# Substitutions in a minibinder against a Candida tenuis PH domain-like protein

The target is a PH domain-like protein from Candida tenuis.

Target sequence: MLFEKEKNPPYTTKGVGELKLLKNSETGKSRILVRADGGLRVLLNSGIQGNFQYETISDGLVRFPVINSDQKLDTFVIKVKTKDDGEQLVAKLNELKN

Starting binder sequence: GPPPDDDLPGYFAVPFGNGDAEVLSFSVSSPEDRARYRVALFELIMAAHPDIGPERARRYIDREVALMEAELARRRAAQ

Folding the sequences together gives this model.
């Protein structure tokens, strides 16, 4: 991994899982959900917030800022397979944000 | 329409390019956390886009950290 060379990196590698974008048609709110182990383990579950500008960092790497509900400030990097996958993800995130 | 996700009542999957994603999580709560994030993100950018150079990479990172700090300030003002 890109950060594996650091002795004490400032990140946690959460894992690899199936990425879904979800929308509630009644409220208009949207979320991102990444689950591993056949859905038993949640790696990321967050609202797609209108106050953020989602962007790629590099080919296939997407920055996903979030402030979780326990008032800790976390940010995420999401890695997808291809450059096109990353660009599609970013475009959809900015379309869905609310 | 698409079936709802069991963990998120009332939500439906939005079609887009399907696939797996790897997730890395960074704490950015303290100024020290953000300083460590800057170093890590710089290394990520330089590995992926060495052609942009360190000055442009640092400006990009400065912009991201400024957005984090603005979001923190917004949340504190709303409390």
């Amino acid at each position: 991994m890109l950060f594996e060379k650091e002795k004490n990196p400032p990140y946690t590698t959460k894992g690899v899982g199936e990425l879904k974008l979800l929308k509630n048609s009644e409220t208009g709110k949207s979320r991102i959900l990444v689950r591993a182990d056949g859905g038993l383990r949640v790696l990321l579950n967050s609202g797609i917030q209108g106050n953020f500008q989602y962007e790629t960092i590099s080919d296939g790497l997407v920055r996903f800022p979030v402030i979780n509900s326990d008032q800790k400030l976390d940010t995420f990097v999401i890695k997808v397979k291809t450059k096109d996958d990353g660009e599609q993800l970013v475009a959809k995130l900015n379309e869905l944000k609310n | 329409g698409p079936p709802p996700d069991d963990d998120l009542p009332g939500y439906f999957a939005v079609p887009f390019g399907n696939g797996d994603a790897e997730v890395l999580s960074f704490s950015v709560s303290s100024p020290e956390d953000r300083a460590r994030y800057r170093v890590a993100l710089f290394e990520l950018i330089m590995a992926a886009h060495p052609d942009i150079g360190p000055e442009r990479a640092r400006r990009y990172i400065d912009r991201e950290v400024a957005l984090m700090e603005a979001e923190l300030a917004r949340r504190r003002a709303a409390q």

All structures described here, and all gains, losses and neutral effects, are computed rather than measured.

## The binder's strand and adjacent helix

For p.Leu24Asp + p.Phe26Pro, the predicted effect relative to the starting design is strongly negative. The original strand residues form backbone hydrogen bonds with target Val77 and Thr75, respectively, and both contact target Tyr11. The variant cannot be placed reliably on the target. Plausibly, proline disrupts strand pairing because it lacks an amide hydrogen, while aspartate brings charge to a partly nonpolar surface.

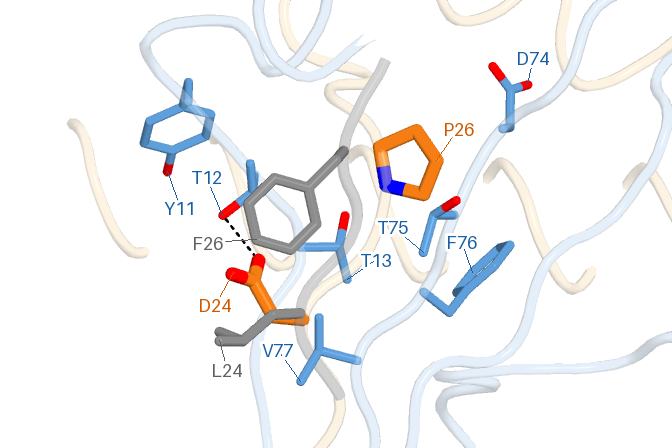
The p.Leu24Asp + p.Phe26Pro sites near target Tyr11, Thr75 and Val77, with old side chains gray, new ones orange and target residues blue. These views use one predicted model apiece and draw its polar contacts as dashes; a bond that most other predictions lack is treated as absent in the text.

The variant p.Pro15Glu + p.Phe26Leu is predicted to impair binding. Binder Leu26 keeps the backbone bond but loses side-chain contact with target Thr75 and Val77, while position 15 remains marginal. Reduced packing may contribute, although the substitutions are not separated.

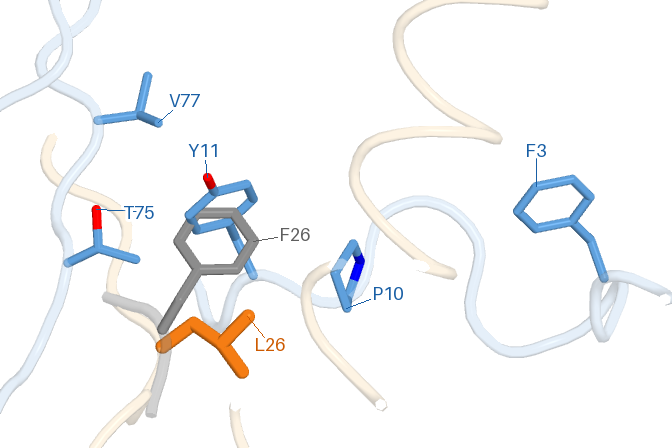
The p.Phe26Leu site with target Pro10, Tyr11, Thr75 and Val77.

With p.Leu41Tyr + p.Glu43Gln + p.Gln79Thr, the predicted effect is negative. Binder Tyr41 still meets target Ile57, Gln43 gains contact with target Phe3, and position 79 stays off the interface. Binder Val28 loses target Thr75, but the contacts offer no clear explanation.

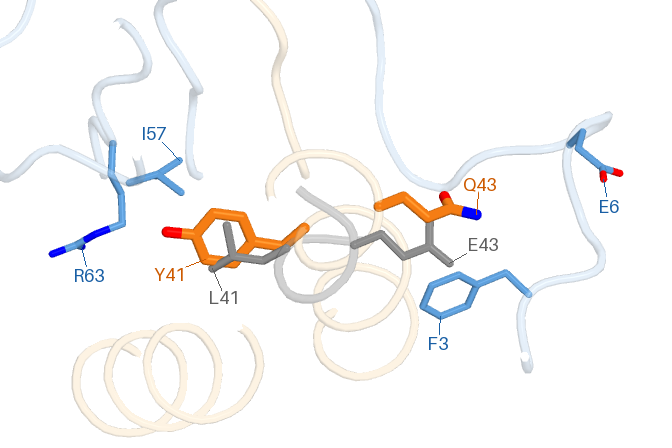
The p.Leu41Tyr + p.Glu43Gln sites with target Phe3 and Ile57.

Introducing p.Gly17Gln + p.Phe26Lys leaves predicted binding about the same, so the starting design remains the current lead. Binder position 17 only grazes target Gln88 in either form. Lys26 retains the backbone bond and contact with target Tyr11 but gives up the ring's other packing, suggesting that an aromatic residue is not essential here.

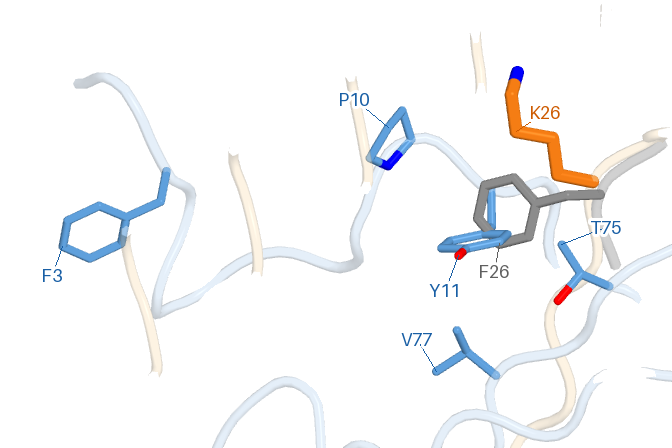
The p.Phe26Lys site with target Pro10, Tyr11 and Thr75.

The pair p.Phe12Val + p.Leu24Tyr is predicted to improve binding and becomes the current lead. Binder position 12 keeps its backbone bond to target Lys23. Tyr24 preserves strand pairing and contact with target Tyr11, while exchanging target Thr13 for Phe3 and Lys14. The larger ring may cover this surface better, though either substitution could be responsible.

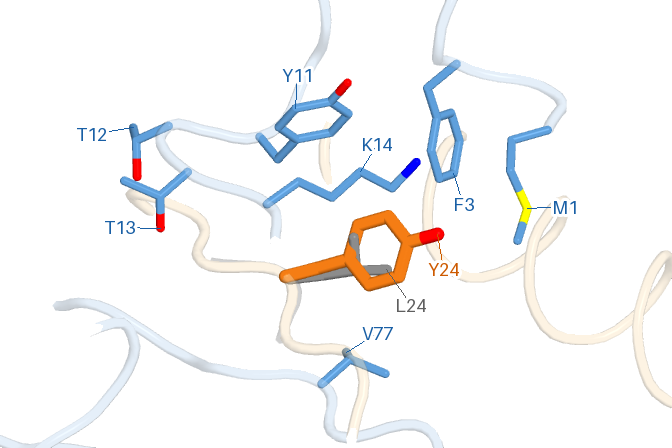
The p.Leu24Tyr site with target Phe3, Tyr11, Thr13 and Lys14.

Added to this lead, p.Ala13Leu + p.Tyr37Glu has a negative predicted effect. Binder Leu13 reaches target Lys20, but Glu37 in the first helix largely loses the tyrosine's contact with target Thr75, from which binder Met68 also withdraws. A carboxylate may be a poor replacement for the ring covering this patch.

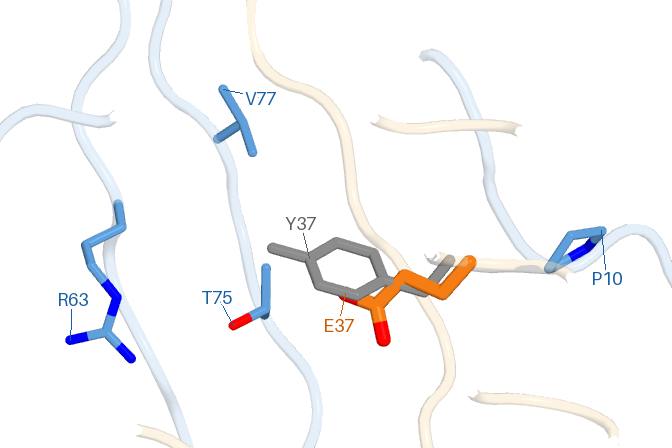
The p.Tyr37Glu site with target Pro10, Thr75 and Val77.

The combination p.Phe26His + p.Ala40Asp is expected to impair binding. Both binder positions lose target Pro10 and now rest against target Tyr11, with the backbone bond at 26 intact. Since lysine at 26 is tolerated with similarly reduced packing, the charge introduced at the nonpolar site of Ala40 is a plausible cause.

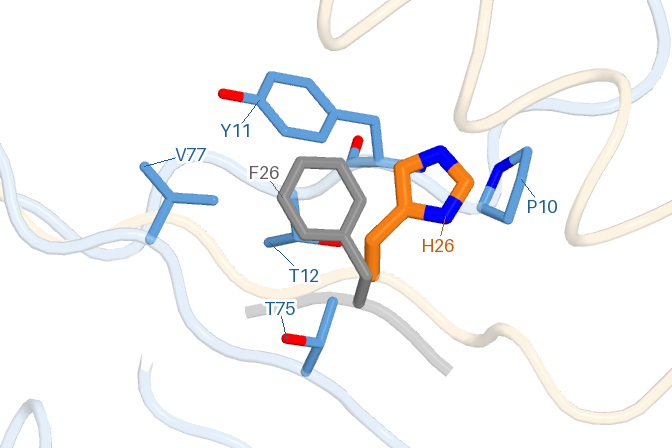
The p.Phe26His site with target Pro10, Tyr11 and Thr75.

## The N-terminal loop, strand and helical contacts

For p.Ala13Arg + p.Val14Ala + p.Asp20Arg, the predicted effect is strongly positive, and all three enter the current lead. Binder Arg13 replaces a marginal contact with a salt bridge to target Glu18 and packing against Lys20 and Leu22. Binder Arg20 adds a salt bridge to target Asp37. Ala14 makes less side-chain contact than valine but keeps its backbone bond to target Leu21. Better charge complementarity is a reasonable inference, although no substitution is isolated.

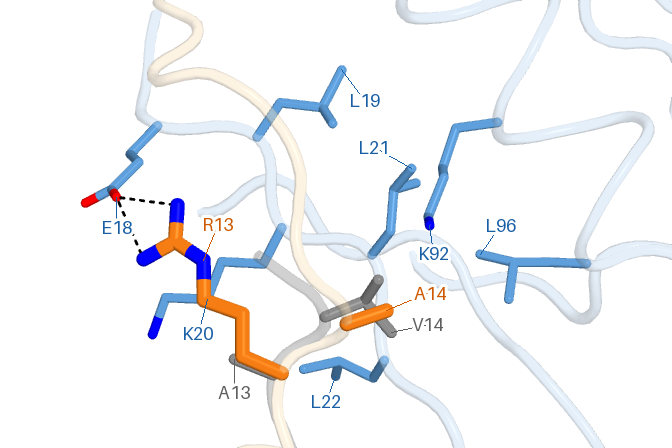
The p.Ala13Arg + p.Val14Ala sites with target Glu18, Lys20, Leu21 and Leu96.

The predicted effect of p.Phe26Leu + p.Leu44Val + p.Leu67Pro is neutral, and the lead is retained. Binder Leu26 loses target Val77, the previously marginal position 44 reaches target Leu2 and Asn8, and position 67 shifts from target Arg63 to Phe52. Gains and losses may balance, despite proline's usual cost in a helix.

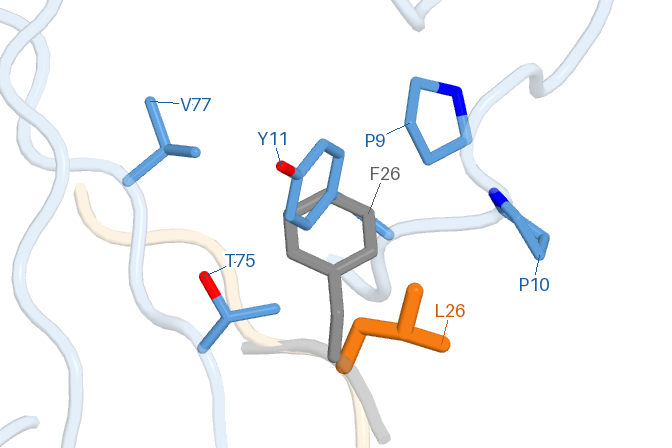
The p.Phe26Leu site with target Pro10, Tyr11, Thr75 and Val77.

The variant p.Ser27Tyr + p.Tyr60Val + p.Glu64Met is predicted to impair binding. Binder Tyr27 gains packing against target Asp74, and position 60 moves from target Ser58 to Ile57. In the second helix, Met64 still touches target Arg63 but cannot keep glutamate's salt bridge, a loss that the added packing may not offset.

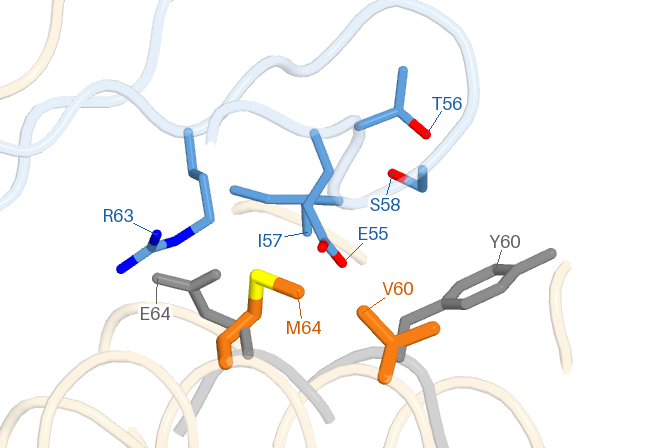
The p.Tyr60Val + p.Glu64Met sites with target Glu55, Ile57, Ser58 and Arg63.

With p.Arg13Ser + p.Glu22Trp + p.Tyr60Met, predicted binding is essentially unchanged, and the lead stands. Binder Ser13 forfeits the bridge to target Glu18, Trp22 adds side-chain contact with target Lys79, and Met60 stays against target Ser58. Either the Arg13 bridge is dispensable or the other changes compensate.

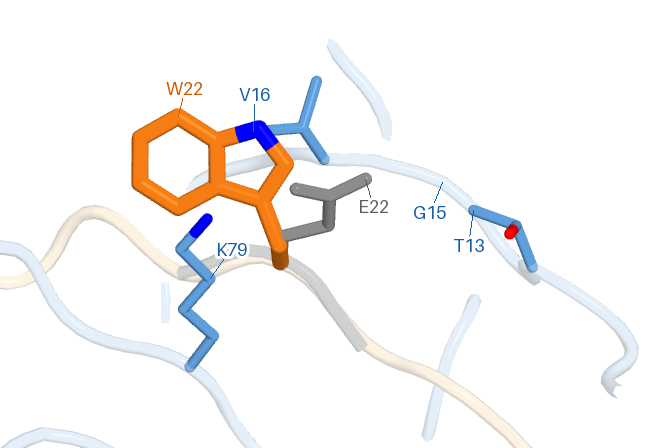
The p.Glu22Trp site with target Val16 and Lys79.

Combining p.Leu41Ala + p.Met68Ile + p.Glu71Arg gives a large negative predicted effect. These helical positions lose contact with target Ile57, Thr75 and Leu73, respectively. Thinner packing is a likely contributor, and a positive charge at 71 may also be unfavorable near target Arg63.

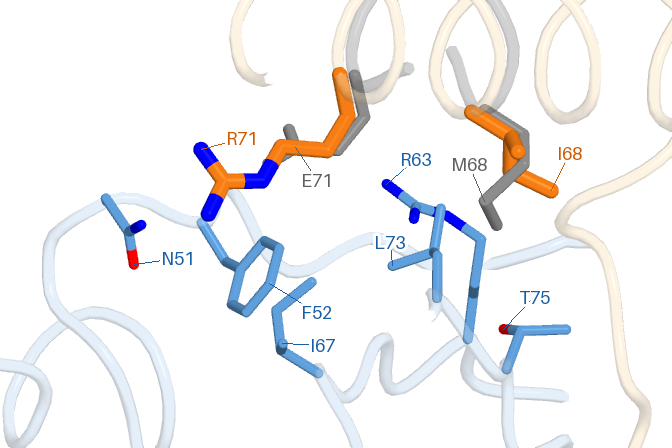
The p.Met68Ile + p.Glu71Arg sites with target Phe52, Arg63, Leu73 and Thr75.

The pair p.Ala14Tyr + p.Phe26Leu is predicted to impair binding severely. Both backbone bonds persist, but binder Tyr14 trades packing against target Leu21 for Lys23 and Lys92. Binder Phe16 also loses target Leu21, and Leu26 loses target Pro10. Because Leu26 also occurs in a neutral variant, excess bulk at 14 may be the larger problem.

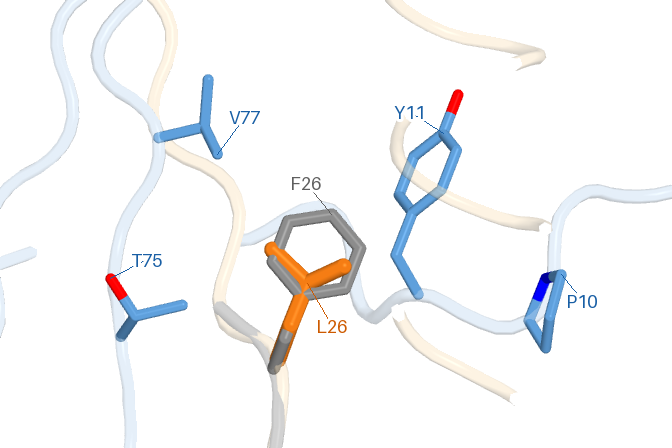
The p.Phe26Leu site with target Pro10, Tyr11, Thr75 and Val77.

For p.Glu43Gln + p.Leu67Ile, the predicted effect is strongly negative. Binder Gln43 gains target Phe3, whereas Ile67 nearly loses target Arg63. Binder Glu71 separates from target Phe52, and binder Arg75 loses its hydrogen bond to the backbone of target Gln71. Disturbance of the second helix is possible, but proline's tolerance at 67 leaves the size of the effect unexplained.

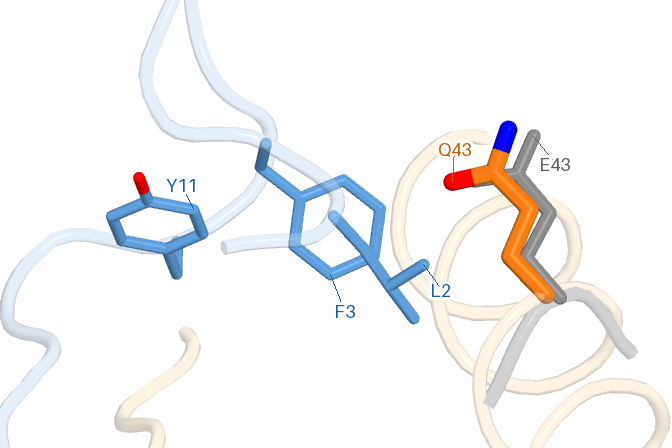
The p.Glu43Gln site with target Leu2, Phe3 and Tyr11.

## The first half of the strand and its preceding loop

The variant p.Glu22Asp + p.Val23Leu is predicted to improve binding and is carried forward as the current lead. Binder Asp22 keeps contact with target Val16 and the backbone bond to Lys79. Leu23 retains its backbone bonds and contacts with target Val34 and Phe76, while trading packing against Lys14 for Leu43, Leu44 and Ile78. Fuller occupation of this hydrophobic pocket may explain the gain, though a contribution from Asp22 cannot be excluded.

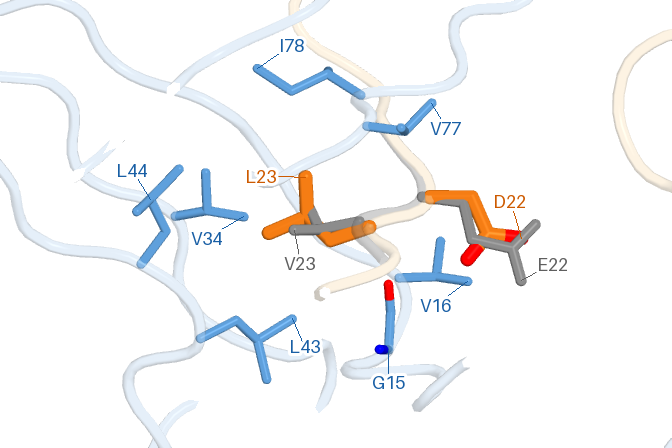
The p.Glu22Asp + p.Val23Leu sites with target Val16, Val34, Leu43, Leu44 and Ile78.

Introducing p.Gly19Leu + p.Leu23Met has no appreciable predicted effect, and neither substitution is kept. Binder Met23 reaches the same pocket residues as leucine but loses the backbone bond to target Lys14. Binder Leu19 adds contacts with target Val80, Asp85 and Leu89, while binder Asn18 loses its hydrogen bond to Asp85. These changes may cancel.

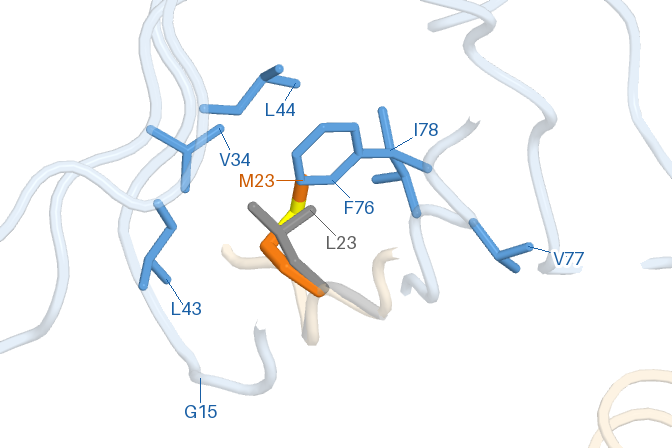
The p.Leu23Met site with target Val34, Leu43, Leu44, Phe76 and Ile78.

## The whole interface

The best design carries p.Phe12Val + p.Ala13Arg + p.Val14Ala + p.Asp20Arg + p.Glu22Asp + p.Val23Leu + p.Leu24Tyr. Its interface is confidently modelled, and its predicted binding is far better than that of the starting design.

Final binder sequence: GPPPDDDLPGYVRAPFGNGRADLYSFSVSSPEDRARYRVALFELIMAAHPDIGPERARRYIDREVALMEAELARRRAAQ

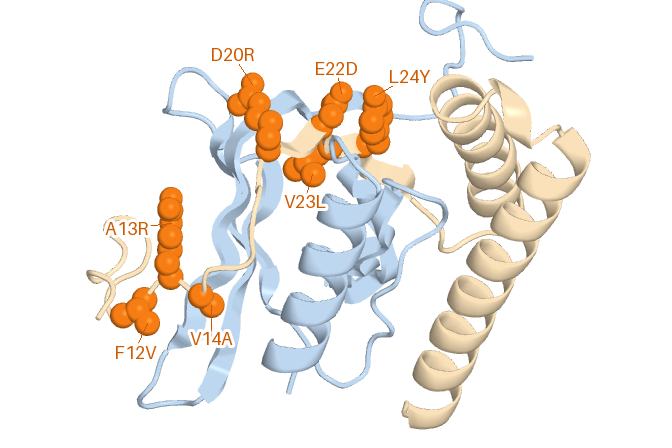
The final complex, with the target pale blue, the binder pale orange and side chains that differ from the start as orange spheres.

The predictions favor an extended binder segment, spanning positions 12 to 26, that hydrogen-bonds to the target backbone. Along it, they favor leucine or methionine at 23 for the hydrophobic pocket, tyrosine at 24 beside target Tyr11, and arginine at 20 facing target Asp37. A small residue at 14 appears to let binder Phe16 stay against target Leu21. Positions 13, 22 and 26 accept different side chains in some combinations.

On the helices, the predictions favor keeping binder Tyr37 and Met68 over target Thr75, a small nonpolar residue at 40, and glutamates at 64 and 71 near target Arg63. They disfavor variants with proline in the strand, acidic residues at 24, 37 or 40, a bulky residue at 14, glutamine at 43, or replacement of Leu41. Every variant combines substitutions, so each of these preferences remains an inference.